Side-chain swaps in a minibinder against a fungal hemerythrin-like protein

The binder covered a mostly helical surface of the hemerythrin-like domain-containing protein from Postia placenta, where nonpolar side chains lay among acidic and basic ones. Target and binder were modeled together, so every structure and binding outcome here is a prediction and not a measurement.

Target sequence: MLLVRAMASGQLFDVTREVKSDHDNVRDLFARYQSTNDRTMKTAIANTLVREMEIHNDAVDISVYNYYETAGMGDMASQNKAELMKVREYALKAEATPLSEEYDRALEKAFRVFDDHAQDEEQRQHPLLKKKLSAEDNDKIARSFLKARKTVAPRPRPLTPQMTNVAEKAQELRGRAHSEVGEEPTNRMFVDVKHAHPTI

Starting binder, 76 residues: NEEERKELEKKKKIYLKQMDTLGKMIDYYEKKLKKLEAEGKGNEKEIKRVKKILLELRLAYYKVYQPYIEVEFKLQ

Modelled complex:
């Protein structure tokens, strides 16, 4: 117990940094998408961009925004959740569309809603949140967020039959738009993201 | 605690049933869309209508998925 607490205290995470890392990965992916003309690479970047926005949004919703309510930021959490649904709507429109100008427009709209929301978080919400958090509470929320990212992310092997069925269905829904461009949902190509999260 | 866990398991069952129903509706309309697109000409208005229905169903599915995955997260 004492050794475990000492190790945790020696590596305190900051939820606002971990959230910003996701934001910066999404920004980097969108910039790469816009600057790439190779169709195969552009598709891989787009797949990664949608995946990262969806993982981030699902994870922050079930971890960070729940804490907003106990911190007196409940109205802000409600607004954030509404913006996440807008991102989801545009991302689903993109995934339902073959790679085209229509796809590009839907993806750009998804990114713009995501990024406008991300800027408000970084410039206004996170400074307020940090004023309300001790370093220890910040670390606990950051670790909850990182665990949530693992919970919502695609898994190589299912943990439970119920989770397997739902996770597989959600991945099928996310990936079905791309099946009409010759890719299977489970075999889609991806690219690396720029920033990594700490291992917990 | 045991009462909280029981409540979460109860919610999980409800969400799984809702997602199963929505998933089947999505499957139905995806098959319909593929048929309409294969037939091609003259179906543009119906294709647009079915695509709108699918978007709404996929959104509904994710509105259930989010609280479901939160329950799974808490049960871990």
């Amino acid at each position: 117990m004492l050794l475990v607490r000492a190790m945790a205290s020696g590596q305190l995470f900051d939820v606002t940094r971990e959230v910003k890392s996701d934001h910066d990965n999404v920004r980097d992916l969108f910039a790469r998408y816009q600057s790439t003309n190779d169709r195969t690479m552009k598709t891989a970047i787009a797949n990664t961009l949608v995946r990262e926005m969806e993982i981030h949004n699902d994870a922050v919703d079930i971890s960070v925004y729940n804490y907003y309510e106990t911190a007196g930021m409940g109205d802000m959490a409600s607004q954030n959740k509404a913006e996440l649904m807008k991102v989801r709507e545009y991302a689903l429109k993109a995934e339902a569309t073959p790679l085209s100008e229509e796809y590009d427009r839907a993806l750009e709209k998804a990114f713009r809603v995501f990024d406008d929301h991300a800027q408000d978080e970084e410039q206004r919400q996170h400074p307020l949140l940090k004023k309300k958090l001790s370093a220890e509470d910040n670390d606990k929320i950051a670790r909850s967020f990182l665990k949530a990212r693992k919970t919502v992310a695609p898994r190589p092997r299912p943990l439970t039959p119920q989770m397997t069925n739902v996770a597989e269905k959600a991945q099928e829904l996310r990936g079905r738009a791309h099946s009409e461009v010759g890719e299977e949902p489970t075999n889609r190509m991806f690219v690396d993201v720029k920033h990594a999260h700490p291992t917990i | 605690n045991e009462e909280e866990r029981k409540e979460l398991e109860k919610k999980k069952k409800i969400y799984l049933k809702q997602m199963d129903t929505l998933g089947k509706m999505i499957d139905y309309y995806e098959k319909k869309l593929k048929k309409l697109e294969a037939e091609g000409k003259g179906n543009e208005k119906e294709i647009k209508r079915v695509k709108k229905i699918l978007l709404e169903l996929r959104l509904a599915y994710y509105k259930v998925y989010q609280p479901y995955i939160e329950v799974e997260f808490k049960l871990q």

The binder's second helix made most of the starting contacts. Its Leu55, Arg58 and Leu59 gathered around target Leu92, its Tyr62 lay against target Arg88, and its Ile69 and Phe73 reached the region around target Thr151. Each step altered the binder and was judged against the working design, the best up to that point.

The first step changed tyrosine 62 to leucine and left predicted binding about the same. The ring had rested on target Arg88, whereas leucine only grazed Arg88 and Met85. The binder shifted, its Gln66 losing a hydrogen bond to target Asp61 while its Tyr65 met target Ala153. Losses and gains may have balanced, and the swap was not kept.

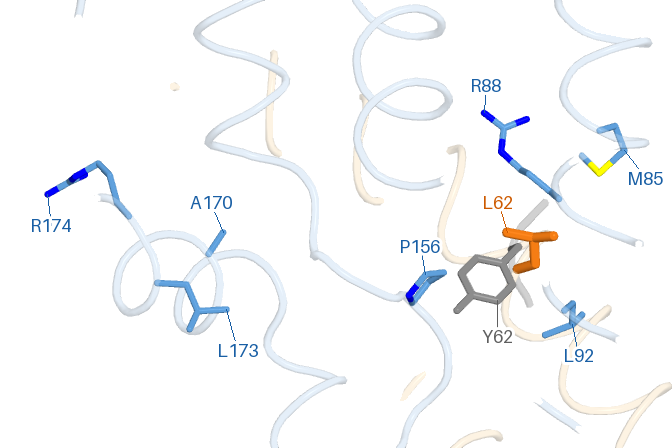
Tyrosine 62 to leucine near target Met85, Arg88 and Leu92, with the old side chain gray, the new one orange and target residues blue. Only one of the repeated predictions is pictured each time, with dashes for its possible hydrogen bonds; the discussion ignores those that don't recur across predictions.

Changing arginine 58 to tyrosine together with tyrosine 62 to leucine was predicted to weaken binding greatly. The old side chains had touched target Leu92 and Arg88, respectively, but the variant could not be placed reliably. Since Leu62 alone had been tolerated, suspicion fell on the rigid ring replacing a flexible chain at 58, or on the combination.

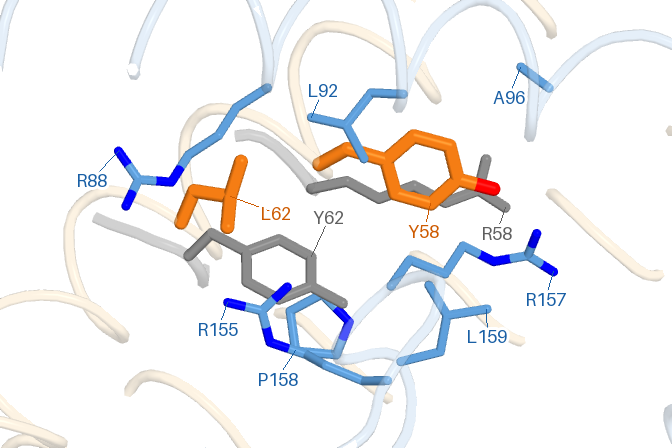
Arginine 58 to tyrosine and tyrosine 62 to leucine, with target Arg88, Leu92 and Ala96.

The next step, leucine 59 to asparagine with tyrosine 61 to tryptophan, also ranked far worse. Binder Leu59 had packed against target Glu89 and Leu92, while binder Tyr61 had merely brushed target Val166. No dependable arrangement emerged. A polar amide would be a poor partner for Leu92, although the bulky tryptophan could equally have been responsible.

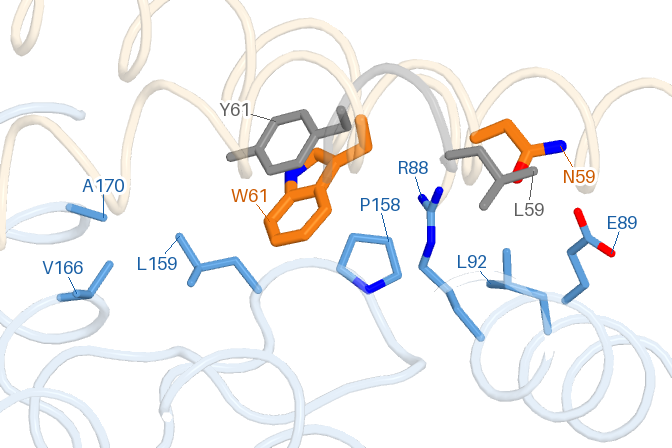
Leucine 59 to asparagine and tyrosine 61 to tryptophan, with target Glu89, Leu92 and Val166.

Tyrosine 62 to glutamine, made alone, underperformed in silico. Glutamine kept the contact with target Arg88 and added a hydrogen bond to it as the binder shifted. Leucine had held its ground without that bond, which suggested that nonpolar bulk mattered more here than an extra polar partner.

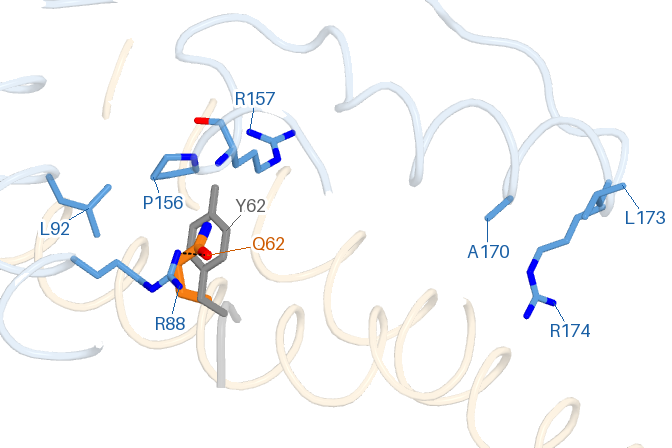
Tyrosine 62 to glutamine, with target Arg88 and Leu92.

Pairing tyrosine 62 to histidine with phenylalanine 73 to tryptophan ranked worse. Histidine retained target Arg88, reached Leu92 and hydrogen-bonded to Arg155. Tryptophan kept the phenylalanine's contacts with target Ile62, Lys147, Ala148 and Thr151, adding Ser144 and a hydrogen bond to the Ile62 backbone. However, the binder moved, and its Lys63, Gln66 and Glu70 lost contacts with target Met85, Asp61 and Ile62, respectively. The local gains apparently came at the expense of the stretch between the swaps.

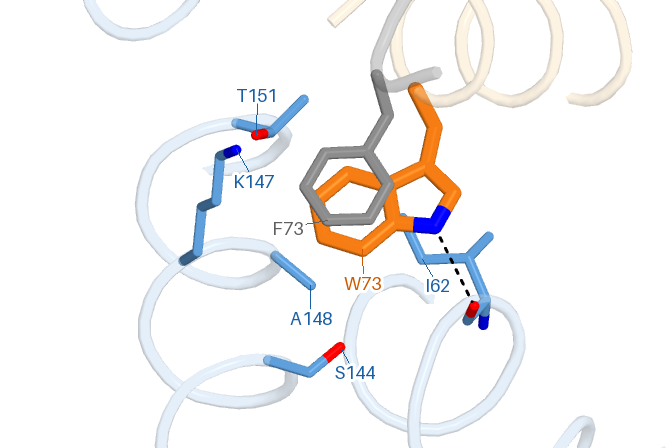
Phenylalanine 73 to tryptophan, with target Ile62, Ser144, Lys147, Ala148 and Thr151.

Arginine 58 to lysine, combined with glutamate 72 to valine, was predicted to strengthen binding. Lysine lay against target Leu92 just as arginine had, and position 72 traded a faint contact with target Thr160 for one with Thr151. The binder settled differently, but these contacts explained little and neither swap could be credited alone. Both entered the working design.

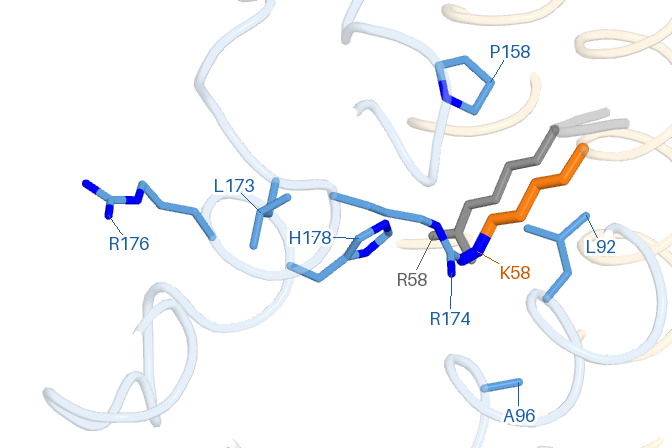
Arginine 58 to lysine, with target Leu92 and Ala96.

Against this new working design, glutamate 30 to serine with tyrosine 65 to leucine ranked far worse. Binder Glu30, on the first helix, had hardly reached target Arg157, but binder Tyr65 had packed against target Arg155 and hydrogen-bonded to the backbone of Ala153. The variant's placement was too uncertain to read. Leucine has neither a flat ring nor a hydroxyl, making the loss of Tyr65 the likelier, though unproven, cause.

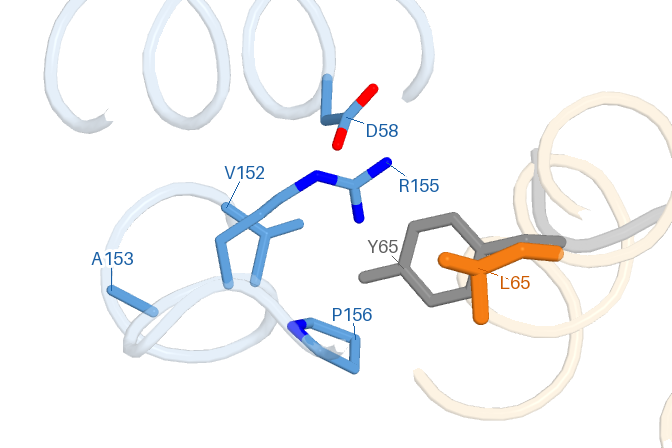
Tyrosine 65 to leucine, with target Asp58, Ala153 and Arg155.

A large drop in predicted binding followed lysine 24 to tryptophan with isoleucine 69 to serine. Tryptophan packed against target Pro161, which lysine had only skimmed. Serine gave up the isoleucine's contacts with target Thr151 and Val152 and scarcely touched target Ile62. In the shifted complex, binder Asp27 met target Thr160, but binder Tyr62 lost a hydrogen bond that the working design made to target Asp58. Removing a branched hydrocarbon from a nonpolar patch plausibly outweighed the gains on the first helix.

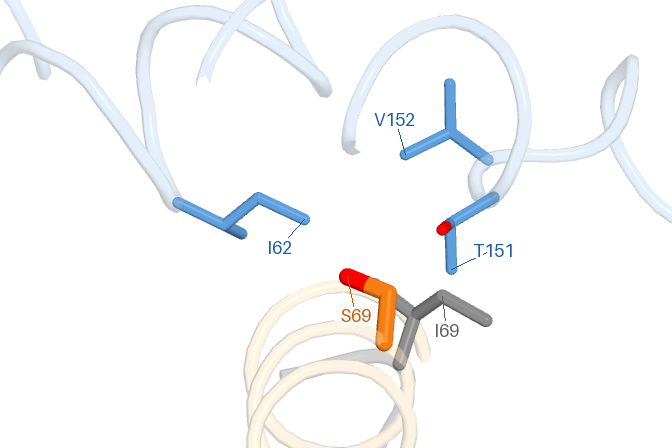
Isoleucine 69 to serine, with target Ile62, Thr151 and Val152.

Methionine 19 to tyrosine with tyrosine 68 to tryptophan underperformed the working design in silico. Neither original residue had touched the target consistently. The new tyrosine reached target Pro161, while the tryptophan still found no steady partner, so the contacts did not account for the decline.

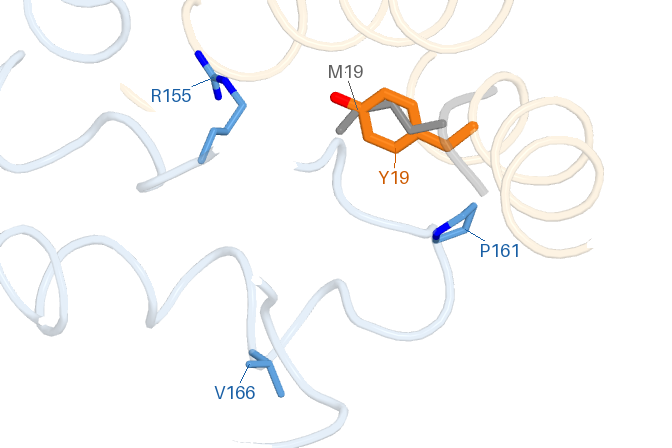
Methionine 19 to tyrosine, with target Arg155, Pro161 and Val166.

Glutamate 70 to aspartate with phenylalanine 73 to methionine was predicted to weaken binding sharply. Aspartate preserved the packing on target Ile62 and the hydrogen bond to target Asn66. Methionine kept most of the ring's partners but lost target Ser144. Binder Ile69 let go of target Thr151, and binder Tyr62 lost target Asp58 and Met85 while gaining Leu92. A shorter acid, a floppier side chain in place of the ring, or both may have loosened the fit along the helix.

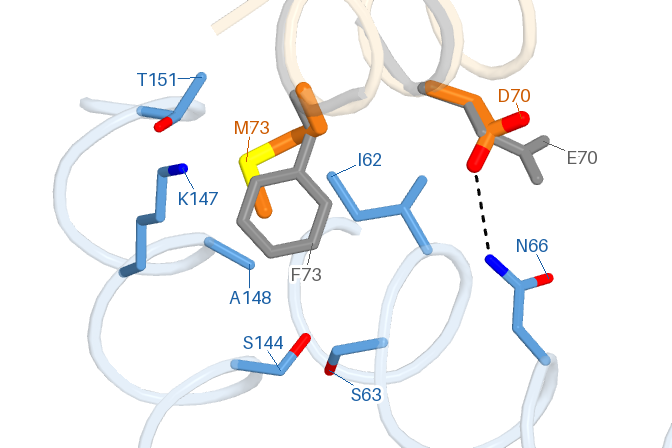
Glutamate 70 to aspartate and phenylalanine 73 to methionine, with target Ile62, Asn66, Ser144 and Thr151.

Glutamate 70 to glutamine with lysine 74 to histidine outperformed the working design in silico. Glutamine kept the contacts with target Ile62 and Asn66 and added a hydrogen bond to the backbone of target Asp61. Position 74 had no lasting contact before or after. The binder shifted, its Tyr61 leaving target Pro158 and its Ile69 leaving target Val152. An amide can donate a hydrogen bond where a carboxylate cannot, and it brings no negative charge toward target Asp61. That was a reasonable explanation, though the swaps were never separated, and both were carried forward.

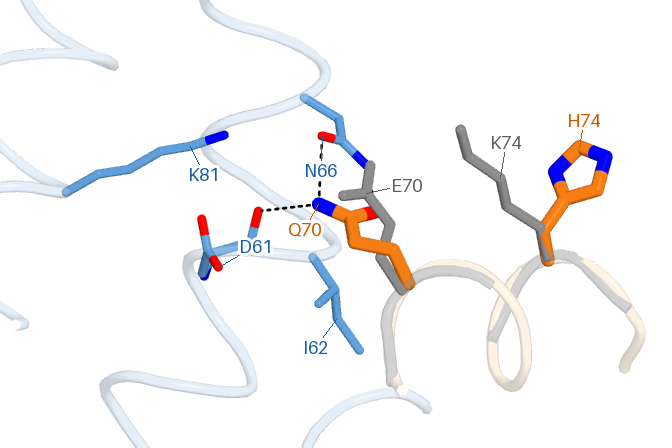
Glutamate 70 to glutamine and lysine 74 to histidine, with target Asp61, Ile62 and Asn66.

Glutamate 30 to arginine ranked about level with the working design. Where glutamate had just brushed target Pro161, arginine lay along target Gly182, Glu183 and Glu184, with a hydrogen bond to the Gly182 backbone and a salt bridge to Glu184. After a shift, binder Ile26 also met target Gly182, and binder Tyr62 and Tyr65 met target His178. Contacts with this stretch near the target's C-terminus may have been too exposed or mobile to count, and the swap was dropped.

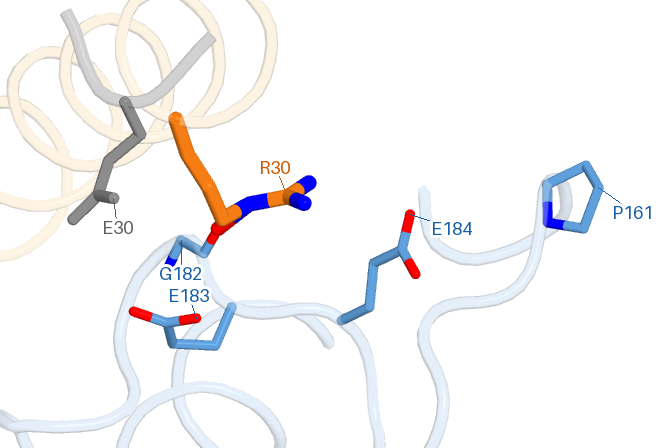
Glutamate 30 to arginine, with target Pro161, Gly182, Glu183 and Glu184.

Tyrosine 62 to leucine, now with glutamine 66 to glutamate, ranked far worse. Position 62 moved from target Arg88 to Leu92, and binder Ile69 regained target Val152 as the binder shifted. Glutamine had only lightly touched target Asp61 and Met85, but glutamate put a negative charge beside that of Asp61. Repulsion was the likely cause, since Leu62 alone had been neutral, albeit in an earlier design.

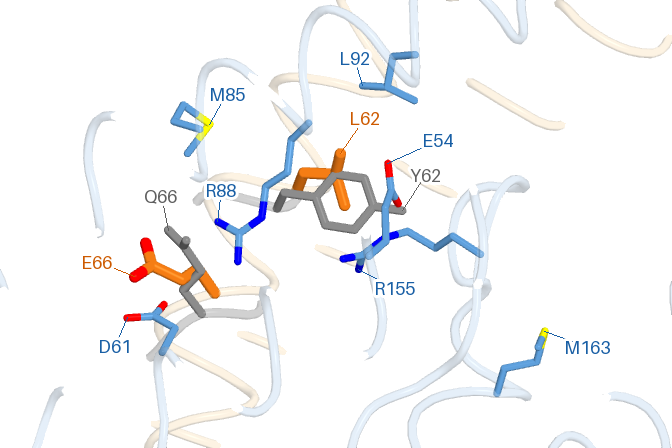
Tyrosine 62 to leucine and glutamine 66 to glutamate, with target Asp61, Met85, Arg88 and Leu92.

On its own, glutamine 66 to arginine was predicted to strengthen binding. Faint contacts gave way to a salt bridge with target Asp61, a hydrogen bond to the backbone of target Lys81 and packing against target Met85. The gain survived a shift that cost binder Gln70 its backbone hydrogen bond to target Asp61. Set beside the glutamate result, this suggested that the site favored a positive charge on a long side chain. Arg66 joined the working design.

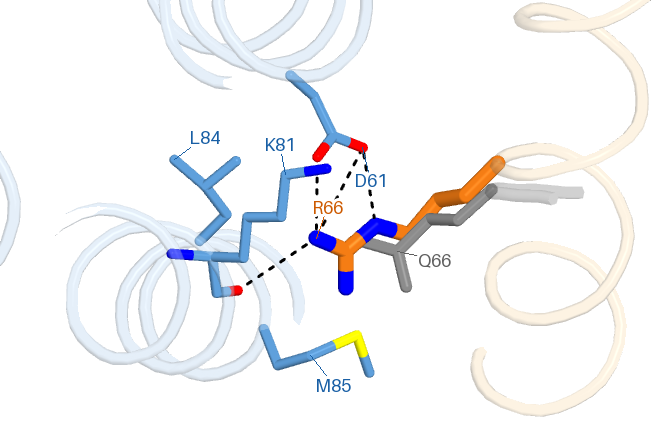
Glutamine 66 to arginine, with target Asp61, Lys81 and Met85.

Tyrosine 62 to glycine underperformed by a wide margin in silico. The tyrosine had hydrogen-bonded to target Asp58 and packed against Met85 and Arg88, whereas glycine retained only a trace of contact with Arg88. As the binder moved, its Arg66 lost target Lys81 and Met85, and its Gln70 lost the hydrogen bond to target Asn66. Bulk at 62 seemed to support its neighbors, and glycine may also have destabilized the helix. Tyrosine stayed.

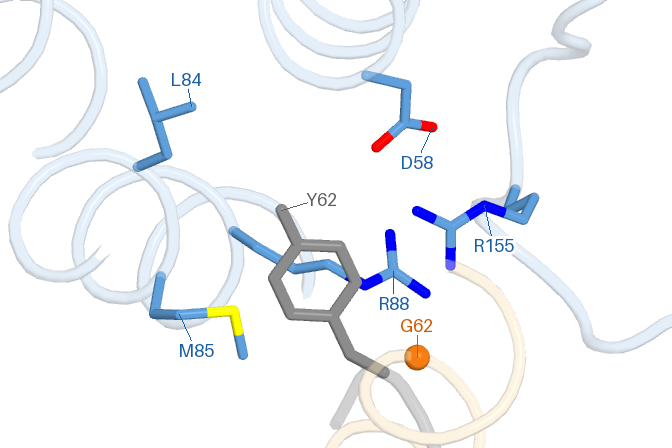
Tyrosine 62 to glycine, with target Asp58, Met85 and Arg88.

The best design overall carried arginine 58 to lysine, glutamine 66 to arginine, glutamate 70 to glutamine, glutamate 72 to valine and lysine 74 to histidine. It ranked far better than the starting binder, and its interface was predicted with confidence.

Final binder: NEEERKELEKKKKIYLKQMDTLGKMIDYYEKKLKKLEAEGKGNEKEIKRVKKILLELKLAYYKVYRPYIQVVFHLQ

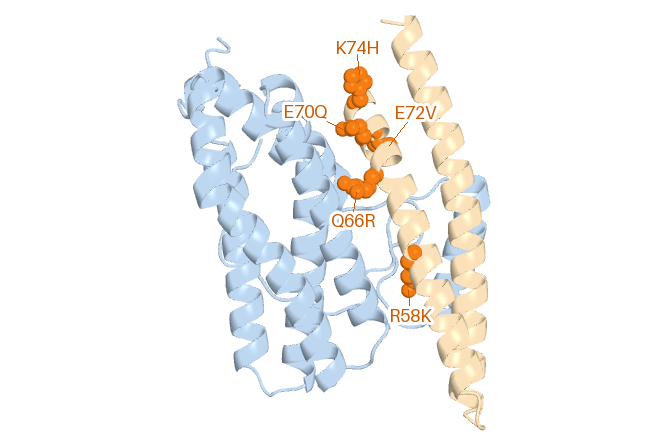
The whole final complex, with the target pale blue, the binder pale orange and the side chains that differ from the start shown as orange spheres.

For this target, the predictions favored an interface carried by the binder's second helix. At one end, binder Leu55, Lys58 and Leu59 offered hydrocarbon surface to target Leu92. In the middle, binder position 62 called for a bulky, largely nonpolar side chain such as tyrosine near target Met85 and Arg88, and position 66 for an arginine facing target Asp61. With less certainty, because they were tested only in paired swaps, the predictions favored tyrosine at binder position 65, isoleucine at 69 and phenylalanine at 73, the latter two covering target Ile62 and Thr151, along with a neutral amide at 70 beside target Asn66. Binder Lys63 and Gln76 also made contacts but, like Leu55, were never varied.

The predictions argued against glycine or glutamine at binder position 62 and, more tentatively, against an acid at 66, a ring at 58, small polar residues at 59 or 69 and replacement of Phe73. Extra contacts from the first helix never came with a predicted gain, so the results favored preserving the second helix's packing and matching its charges to the target.